# Substitutions in an antibody against a Marinobacterium protein

The target is a nucleotidyltransferase domain-containing protein from an unclassified Marinobacterium.

Target sequence, possibly a single domain: MPELSIESLSLSEAELNTVKKILAAEVPNISVLAFGSRVKGNPRKYSDLDLALLTHTPLSLSETARLKDAFDSSNLVWPVDITDWATTSERFRAIINENFVRIQ

Starting antibody Fv, numbered sequentially along each chain: VH: QVQLVQSGAEVKKPGASVKVSCKASGYTFTSYVMHWVRQAPGQGLEWVGWIIPLLNIAFYAQKFRGRVTMTRDTSISTAYMELSRLRSDDTAVYYCARGLTPDNSPALAYWGRGTLVTVSS VL: QAVLTQPPSVSGAPGQRVTISCTGSSSNIGADNNVHWYQQLPGTAPKLLIYGNNKRPSGVPDRFSGSKSGTSASLAITGLQAEDEADYYCQSVDRSLNVLVFGGGTQLTVL

Predicted structure:
């Protein structure tokens, strides 16, 4: 089953709460998935958190910058990679659909 | 050639639910978002929401959240929209529509013929 | 109420030019979002007429054209013909709500 439960996400409760707060503040009306090593894999301590934003149209440069700045200014010690679904290739969409967790 | 074939007209009482289907052909079903748009008699077009068939994830206009569910069955290339707790102002033609390009295009290039849902006591 | 504002009706004689306006806001058309247009003949589903502000799908005559400026868009129809009598809708994306938004529709009458 491509969609996994939130318990499958390799984040602490505090880390997840930080991610959820930032997403609710910056992109409250966009569904967000986690994928990549933190969902199904063997993440390293500082592995990126991979997020896919399920957009109708691509985020603007300013929207993208605000979201990245919010994560960069947080207490998270690893990077957050943002994938914009509207511009994502069919091949990469298939990778996301291998295993994902809905965060928002 | 792209075709979207919708289920037949429905007559419902207030408080009931309706599930409209949209069978797609002529393209790779999971490569495109499916939109649902409704039109009350004599009124304009109103967007209900969309589903990403690859993921089975939907997003709804705020007006319909809590009453609408969009799903799909990829084995038969069919999208569904279910609207619950119907009231008389839900009487409308409900259309499925596919975007122009795979990149979640919001230009709705292909439309079903519509499904009339009538809600009356 | 429609999010995008269109005149409720316009009319013209055969051969004339008509325009249909579509006015939005800074959160939709004004947020650099494209405008698309649909033609709806009586008793039929809408048909994509213009996409990406000014592009025509295959099969749409070049007497239909579109433009966008600021928070507004316009559909122009030249050489008006009887079969152009229809309802016309503009549509864009509202970026703050992440939804598709339609105009209220314009009924074109050919005199």
């Amino acid at each position: 089953m491509p969609e996994l439960s939130i318990e499958s996400l390799s984040l602490s409760e505090a880390e997840l709460n930080t991610v959820k707060k930032i997403l609710a503040a910056e992109v409250p009306n966009i569904s967000v998935l986690a994928f990549g090593s933190r969902v199904k894999g063997n993440p390293r301590k500082y592995s990126d958190l991979d997020l896919a934003l399920l957009t109708h149209t691509p985020l603007s440069l300013s929207e993208t910058a605000r979201l990245k700045d919010a994560f960069d200014s947080s207490n998270l010690v690893w990077p957050v990679d943002i994938t914009d679904w509207a511009t994502t290739s069919e091949r990469f969409r298939a990778i996301i659909n291998e295993n994902f967790v809905r965060i928002q | 050639q792209v075709q979207l074939v919708q289920s037949g007209a429905e007559v419902k009482k207030p408080g009931a639910s309706v599930k409209v289907s949209c069978k797609a052909s002529g393209y790779t079903f999971t490569s495109y978002v499916m939109h649902w748009v409704r039109q009350a008699p004599g009124q304009g077009l109103e967007w209900v929401g969309w589903i990403i068939p690859l993921l089975n994830i939907a997003f709804y206009a705020q007006k319909f959240r809590g009453r609408v569910t969009m799903t799909r069955d990829t084995s038969i290339s069919t999208a569904y929209m279910e609207l619950s707790r119907l009231r008389s102002d839900d009487t409308a033609v409900y259309y499925c529509a596919r975007g122009l390009t795979p990149d979640n295009s919001p230009a709705l290039a292909y439309w079903g013929r519509g499904t009339l849902v009538t809600v009356s006591s | 109420q429609a999010v995008l504002t269109q005149p409720p009706s316009v009319s013209g004689a055969p051969g004339q030019r008509v325009t249909i306006s579509c006015t939005g806001s800074s959160s939709n058309i004004g947020a650099d979002n494209n405008v698309h247009w649909y033609q709806q003949l009586p008793g039929t589903a809408p048909k994509l007429l213009i996409y990406g502000n000014n592009k025509r799908p295959s099969g749409v005559p070049d007497r239909f054209s579109g433009s966008k400026s600021g928070t507004s868009a316009s559909l122009a129809i030249t050489g008006l013909q009887a079969e152009d009598e229809a309802d016309y809708y503009c549509q864009s994306v509202d970026r703050s709500l992440n939804v598709l938004v339609f105009g209220g529709g314009t009924q074109l009458t050919v005199l």

All structures and binding outcomes here are predicted, not measured.

## Light lysine 55 to threonine

Is this mutant a worse binder than the starting design? No, it is predicted to bind about the same. Neither side chain holds a steady contact with the target from this CDR-L2 position, which probably explains why the positive charge is dispensable. The starting antibody remains the working design.

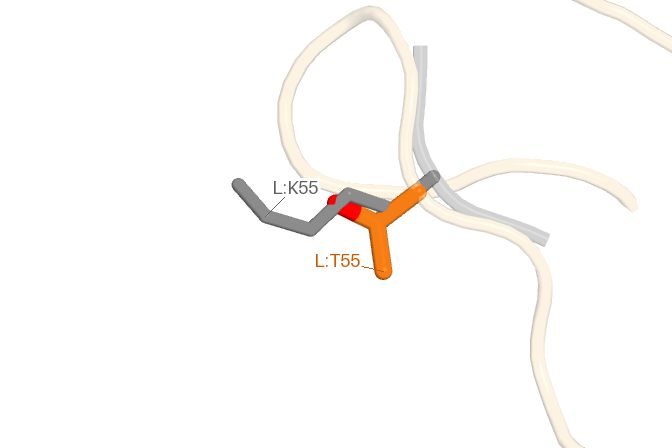
Light lysine 55 to threonine, with the old side chain gray and the new orange; target residues, blue in other close-ups, are too distant to appear. Dashes in these pictures mark polar contacts in a single prediction; the text follows the consensus of the predictions, so the two can differ.

## Heavy serine 31 to glycine and leucine 54 to tyrosine

What is the call on this pair: keep, cut or indifferent? Cut; predicted binding worsens sharply. In the working design, heavy Ser31 in CDR-H1 hydrogen-bonds to target Glu90, and heavy Leu54 in CDR-H2 rests against target Trp85, Arg93 and Asn97. The mutant cannot be placed reliably on the target. Either the missing hydroxyl or the bulky new ring could be responsible.

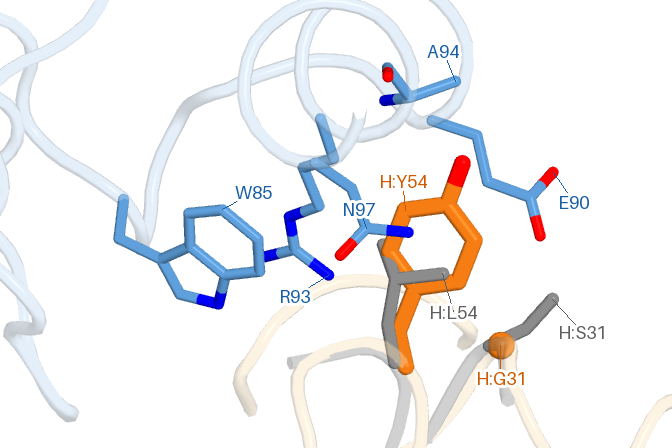
Heavy serine 31 to glycine and leucine 54 to tyrosine, with target Trp85, Glu90, Arg93 and Asn97.

## Heavy leucine 54 to valine

Would you keep the valine mutant or drop it? Drop it; modelled binding suffers. Valine still touches target Trp85 and Asn97, and its backbone gains a hydrogen bond to Asn97, but the contact with target Arg93 disappears. Leucine's longer reach seems to be worth more than the added bond.

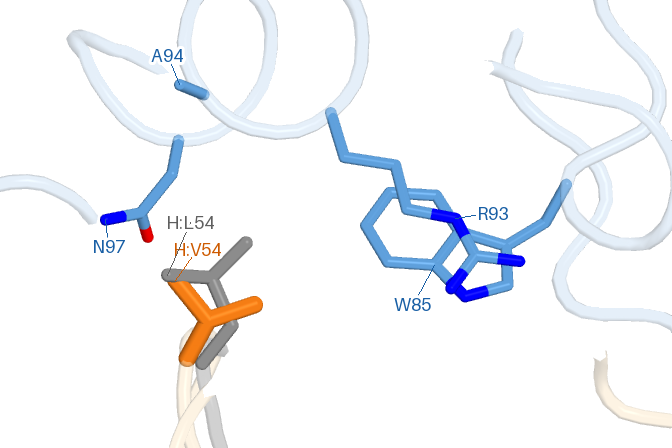
Heavy leucine 54 to valine, with target Trp85, Arg93 and Asn97.

## Light asparagine 34 to aspartate

Does this substitution weaken binding? No, it is predicted to strengthen it. Neither residue makes a steady target contact from this CDR-L1 position, so the contacts do not explain the gain. Aspartate adds a negative charge with little change in shape, and might act through longer-range electrostatics or loop conformation. Light Asp34 joins the working design.

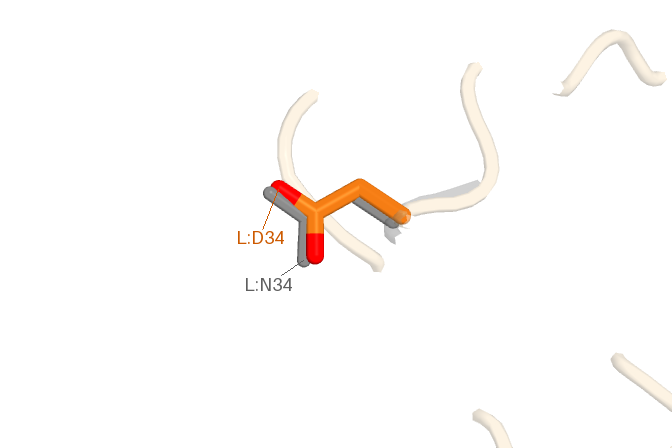
Light asparagine 34 to aspartate, with no target residue near enough to draw.

## Heavy leucine 54 to glutamate; light leucine 100 to threonine

Are these substitutions a good or bad idea for binding? Bad; predicted binding drops steeply, and neither is kept. Heavy Leu54 lies against target Arg93 and Asn97, and light Leu100 in CDR-L3 against target His56, whereas the mutant has no dependable bound structure. Glutamate could in principle pair with Arg93, but making both hydrophobic contacts polar may cost more than such a pairing returns.

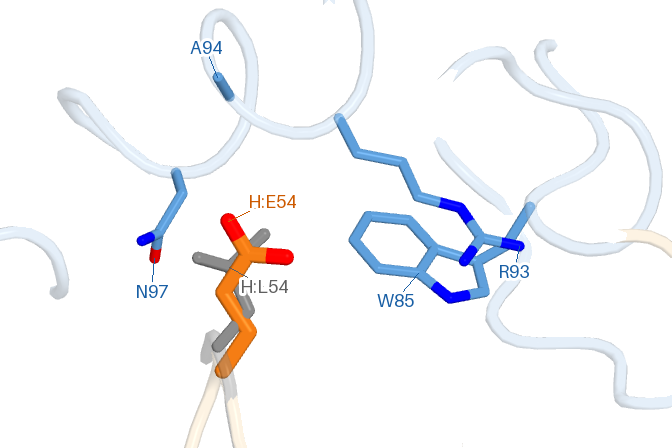
Heavy leucine 54 to glutamate, with target Trp85, Arg93 and Asn97.

## Heavy proline 102 to valine and asparagine 104 to leucine

Do these CDR-H3 substitutions make the antibody bind better? No, it is predicted to bind far worse, and both are discarded. Heavy Val102 retains proline's backbone hydrogen bond to target Arg93. Heavy Leu104 meets target His56 and Trp85, where the working design's asparagine has no steady partner. These contacts do not account for the loss; an altered loop shape is one possibility.

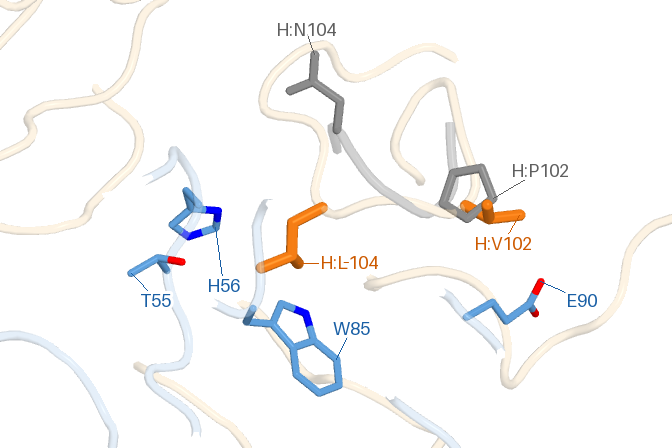
Heavy proline 102 to valine and asparagine 104 to leucine, with the old binder overlaid on the new pose near target His56, Trp85 and Glu90.

## Heavy serine 31 to lysine, leucine 55 to tryptophan and proline 106 to arginine

Is this mutant a worse binder than the working design? Yes, far worse in the prediction, so it is set aside. Beforehand, heavy Ser31 bonds to target Glu90, heavy Leu55 in CDR-H2 nestles among target Leu54, Trp85, Asn97 and Phe100, and heavy Pro106 in CDR-H3 touches target Thr57. Afterward, no convincing complex emerges. All the replacements are larger, so crowding is plausible, but none can be singled out.

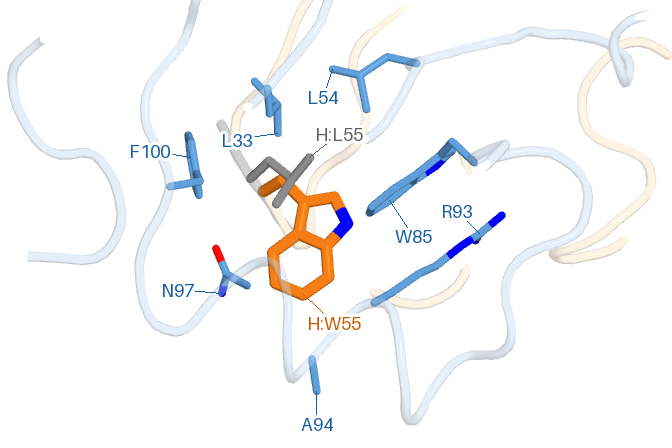
Heavy leucine 55 to tryptophan, overlaid on the earlier pose near target Leu54, Trp85, Asn97 and Phe100.

## Heavy isoleucine 52 to phenylalanine

Is phenylalanine here one to keep, cut or shrug at? Cut; computed binding is much weaker. Heavy Ile52 in CDR-H2 fits against target Leu54 and Trp85, and the mutant's placement is uncertain. Both side chains are hydrophobic, so the likely problem is shape: a broad, rigid ring may not fit where isoleucine does.

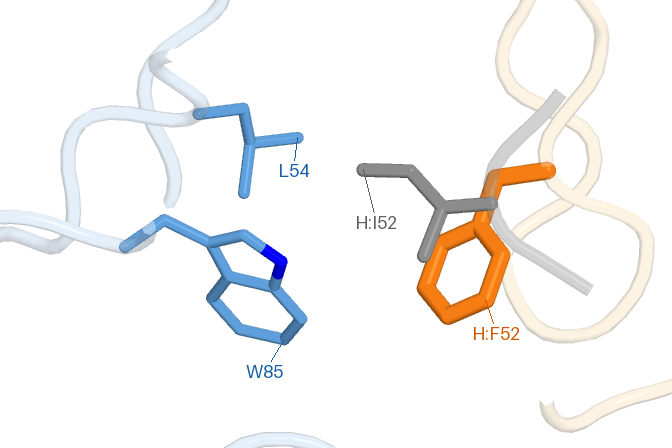
Heavy isoleucine 52 to phenylalanine, with target Leu54 and Trp85.

## Heavy leucine 55 to tryptophan

Would you keep or drop this tryptophan on its own? Drop it; predicted binding suffers badly. Leucine's fit among target Leu54, Trp85, Asn97 and Phe100 gives way to a complex too uncertain to interpret. This largely hydrophobic patch probably lacks room for an indole ring. The substitution alone could account for the earlier triple mutant's loss, though that does not clear its companions.

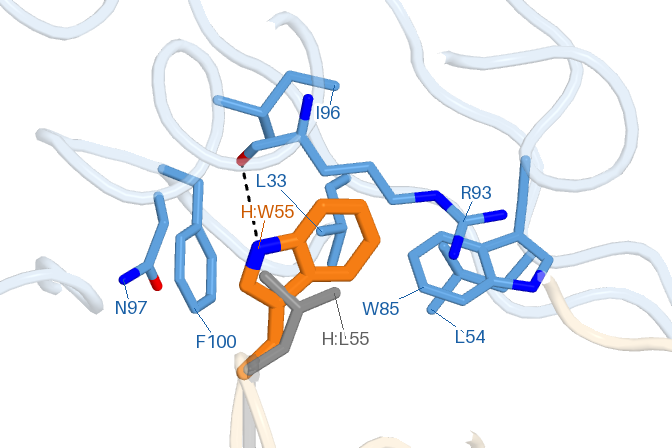
Heavy leucine 55 to tryptophan, with target Leu54, Trp85, Asn97 and Phe100.

## Light valine 93 to asparagine and serine 96 to tyrosine

Does this CDR-L3 pair weaken binding? No, modelled binding strengthens, and both enter the working design. Light Asn93 trades valine's contact with target His56 for a hydrogen bond to target Thr57. Light Tyr96 keeps its backbone bond to target Asn29 and adds packing against target Pro28, a favorable kind of partner for an aromatic ring.

Either substitution could supply the gain. It comes even though heavy Trp47 leaves target His56, and light Arg95 loses its bond to the target Pro58 backbone and its packing against target Glu63.

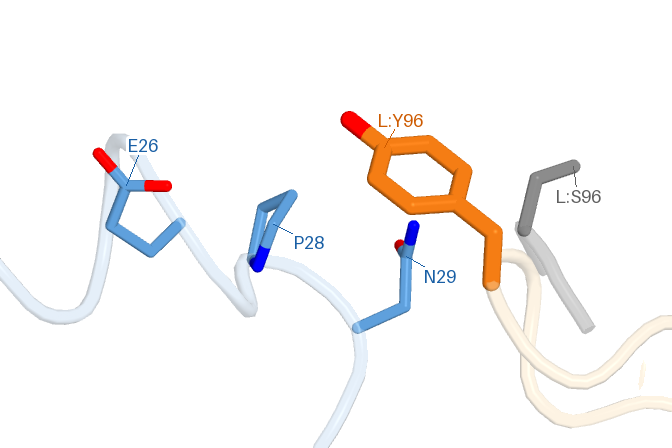
Light serine 96 to tyrosine, with target Glu26, Pro28 and Asn29.

## Heavy valine 33 to isoleucine; light arginine 95 to lysine and tyrosine 96 to valine

Is this combination a good or bad idea? Bad; expected binding drops, and the working design stands. Heavy Ile33 in CDR-H1 gains a contact with target His56, and light Lys95 preserves the salt bridge to target Glu63. Light Val96 keeps the backbone bond to target Asn29 but loses target Pro28, while heavy Pro106 parts from target Thr57. The result fits a useful role for tyrosine without proving it.

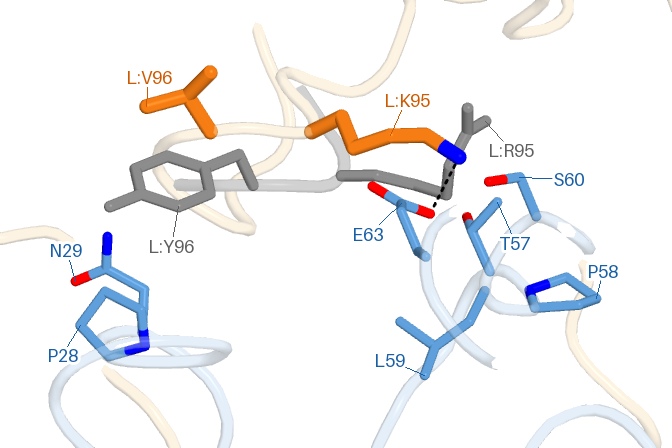
Light arginine 95 to lysine and tyrosine 96 to valine, with target Pro28, Asn29 and Glu63.

## Heavy serine 31 to aspartate and proline 102 to leucine; light arginine 95 to tyrosine

Does this mutant bind the target better? No, it is predicted to bind far worse and is discarded. In the working design, heavy Ser31 bonds to target Glu90, heavy Pro102 grazes target Glu90 and Arg93, and light Arg95 pairs with target Glu63. The mutant yields no trustworthy arrangement. Aspartate may repel Glu90 and tyrosine cannot supply the salt bridge, but their effects are inseparable from leucine's.

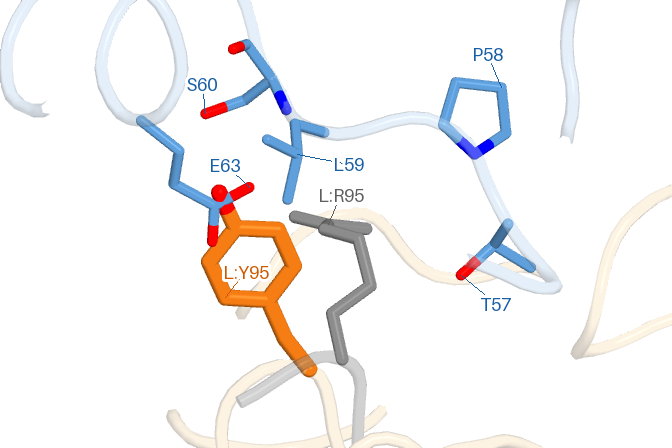
Light arginine 95 to tyrosine, overlaid on the earlier pose near target Pro58 and Glu63.

## Heavy proline 53 to valine and proline 102 to isoleucine; light asparagine 93 to valine

Is the antibody a worse binder after these substitutions? No, it is predicted to bind better, and all three carry forward. Heavy Ile102 packs against target Glu90, which proline only brushes. Light Val93, the starting residue, regains target His56 in place of the bond to target Thr57. Heavy position 53 in CDR-H2 has no steady target contact either way. Better packing or the removal of proline's backbone constraints could explain the improvement.

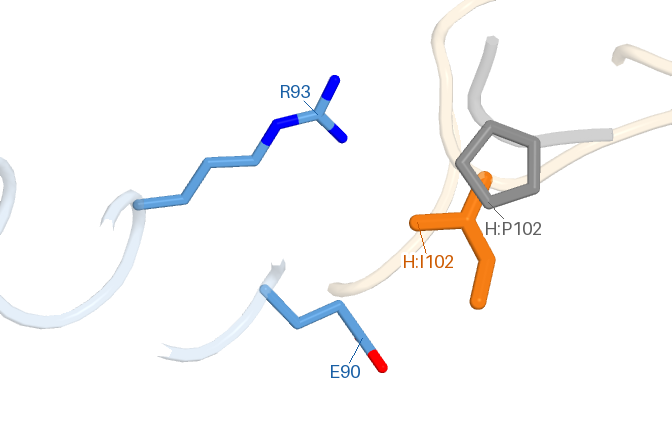
Heavy proline 102 to isoleucine, with target Glu90 and Arg93.

## Heavy asparagine 104 to threonine; light aspartate 94 to glutamine

Keep, cut or indifferent for this pair? Cut; predicted binding worsens greatly. Neither original residue steadily contacts the target. Heavy Thr104 only skims target His56, and light Gln94 finds no lasting partner, but light Asn98 loses its hydrogen bond to the target Asn29 backbone. The damage may be indirect, through the shape of CDR-H3 or CDR-L3.

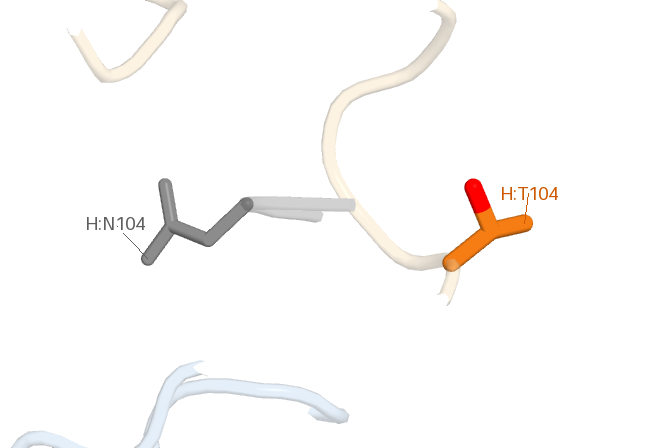
Heavy asparagine 104 to threonine, with the old binder overlaid on the new pose and no target residue close enough to draw.

## Heavy isoleucine 102 to asparagine; light arginine 95 to tyrosine

Would you keep this mutant or drop it? Drop it; computed binding suffers heavily. Heavy Asn102 replaces packing against target Glu90 with a hydrogen bond. Light Tyr95 exchanges the salt bridge to target Glu63 for a hydrogen bond and packing. Meanwhile, light Asn98 shifts from target Asn29 to target His56, which light Val93 no longer touches. The new hydrogen bonds apparently do not repay what is lost.

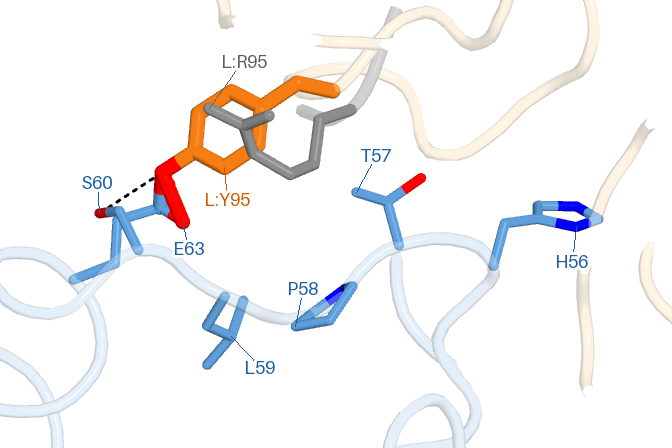
Light arginine 95 to tyrosine, with target His56, Pro58 and Glu63.

## Heavy leucine 55 to glycine and aspartate 103 to phenylalanine

Do these substitutions weaken binding? Yes, severely in the prediction, and neither is kept. Glycine removes the side chain that meets target Leu54, Trp85, Asn97 and Phe100, while phenylalanine removes a CDR-H3 salt bridge to target Arg93. Either loss might explain why the mutant finds no reliable binding position.

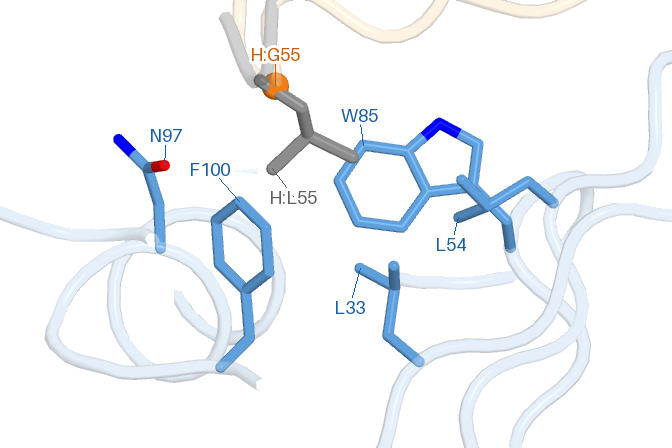
Heavy leucine 55 to glycine, overlaid on the earlier pose near target Leu54, Trp85, Asn97 and Phe100.

## Heavy isoleucine 52 to methionine, isoleucine 57 to leucine and serine 105 to aspartate

Is this trio a good or bad idea for binding? Bad; predicted binding falls sharply, so the working design stays. Heavy Met52 still meets target Leu54 and Trp85. Heavy Leu57 in CDR-H2 retains target Leu33 but loses target Leu54, Phe100 and Arg102, and heavy Asp105 in CDR-H3 loses serine's faint contact with target His56.

Elsewhere, heavy Phe59 moves from target Asn29 to target Ser31 and Leu54. Light Arg95 gains a bond to the target Pro58 backbone, but light Val93 leaves target His56 and light Asn98 loses its bond to target Asn29. The interface appears to shift, with no single substitution clearly responsible.

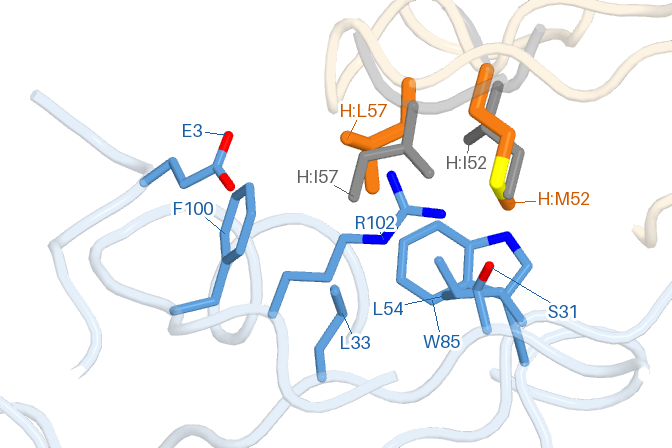
Heavy isoleucine 52 to methionine and isoleucine 57 to leucine, with target Leu33, Leu54, Trp85, Phe100 and Arg102.

## The final design and what this target wants

The best design is predicted to bind far better than the start, with a confidently modelled interface. It carries heavy proline 53 to valine and proline 102 to isoleucine, plus light asparagine 34 to aspartate and serine 96 to tyrosine.

Final sequence: VH: QVQLVQSGAEVKKPGASVKVSCKASGYTFTSYVMHWVRQAPGQGLEWVGWIIVLLNIAFYAQKFRGRVTMTRDTSISTAYMELSRLRSDDTAVYYCARGLTIDNSPALAYWGRGTLVTVSS VL: QAVLTQPPSVSGAPGQRVTISCTGSSSNIGADNDVHWYQQLPGTAPKLLIYGNNKRPSGVPDRFSGSKSGTSASLAITGLQAEDEADYYCQSVDRYLNVLVFGGGTQLTVL

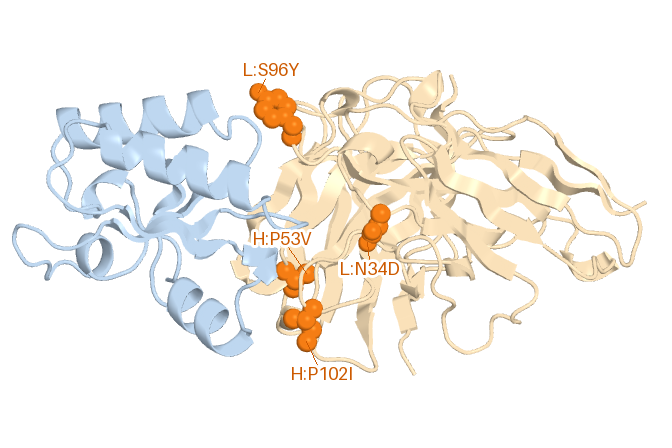
The final complex, with the target pale blue, the binder pale orange and side chains that differ from the start as orange spheres.

The predictions favor medium-sized aliphatic side chains in CDR-H2, where heavy Ile52, Leu54, Leu55 and Ile57 cover the patch around target Leu54, Trp85, Asn97 and Phe100. Beside them, aromatic heavy Trp50 meets target Thr55 and His56, and heavy Phe59 meets target Asn29.

Around that core, they favor matched polar partners: heavy Ser31 for target Glu90, heavy Asp103 for target Arg93, light Arg95 for target Glu63, and light Asn98 for target Asn29 and His56. Further packing comes from heavy Ile102 on target Glu90, light Val93 on target His56 and light Tyr96 on target Pro28. None of these surrounding positions is tested alone, whereas light Asp34 improves predicted binding by itself, without a steady contact.

The predictions argue most directly against phenylalanine at heavy 52, tryptophan at heavy 55 and the shorter valine at heavy 54. With less certainty, because the substitutions come in groups, they also discourage replacing heavy Ser31, Ile57, Asp103 or Asn104, or light Asp94 or Arg95.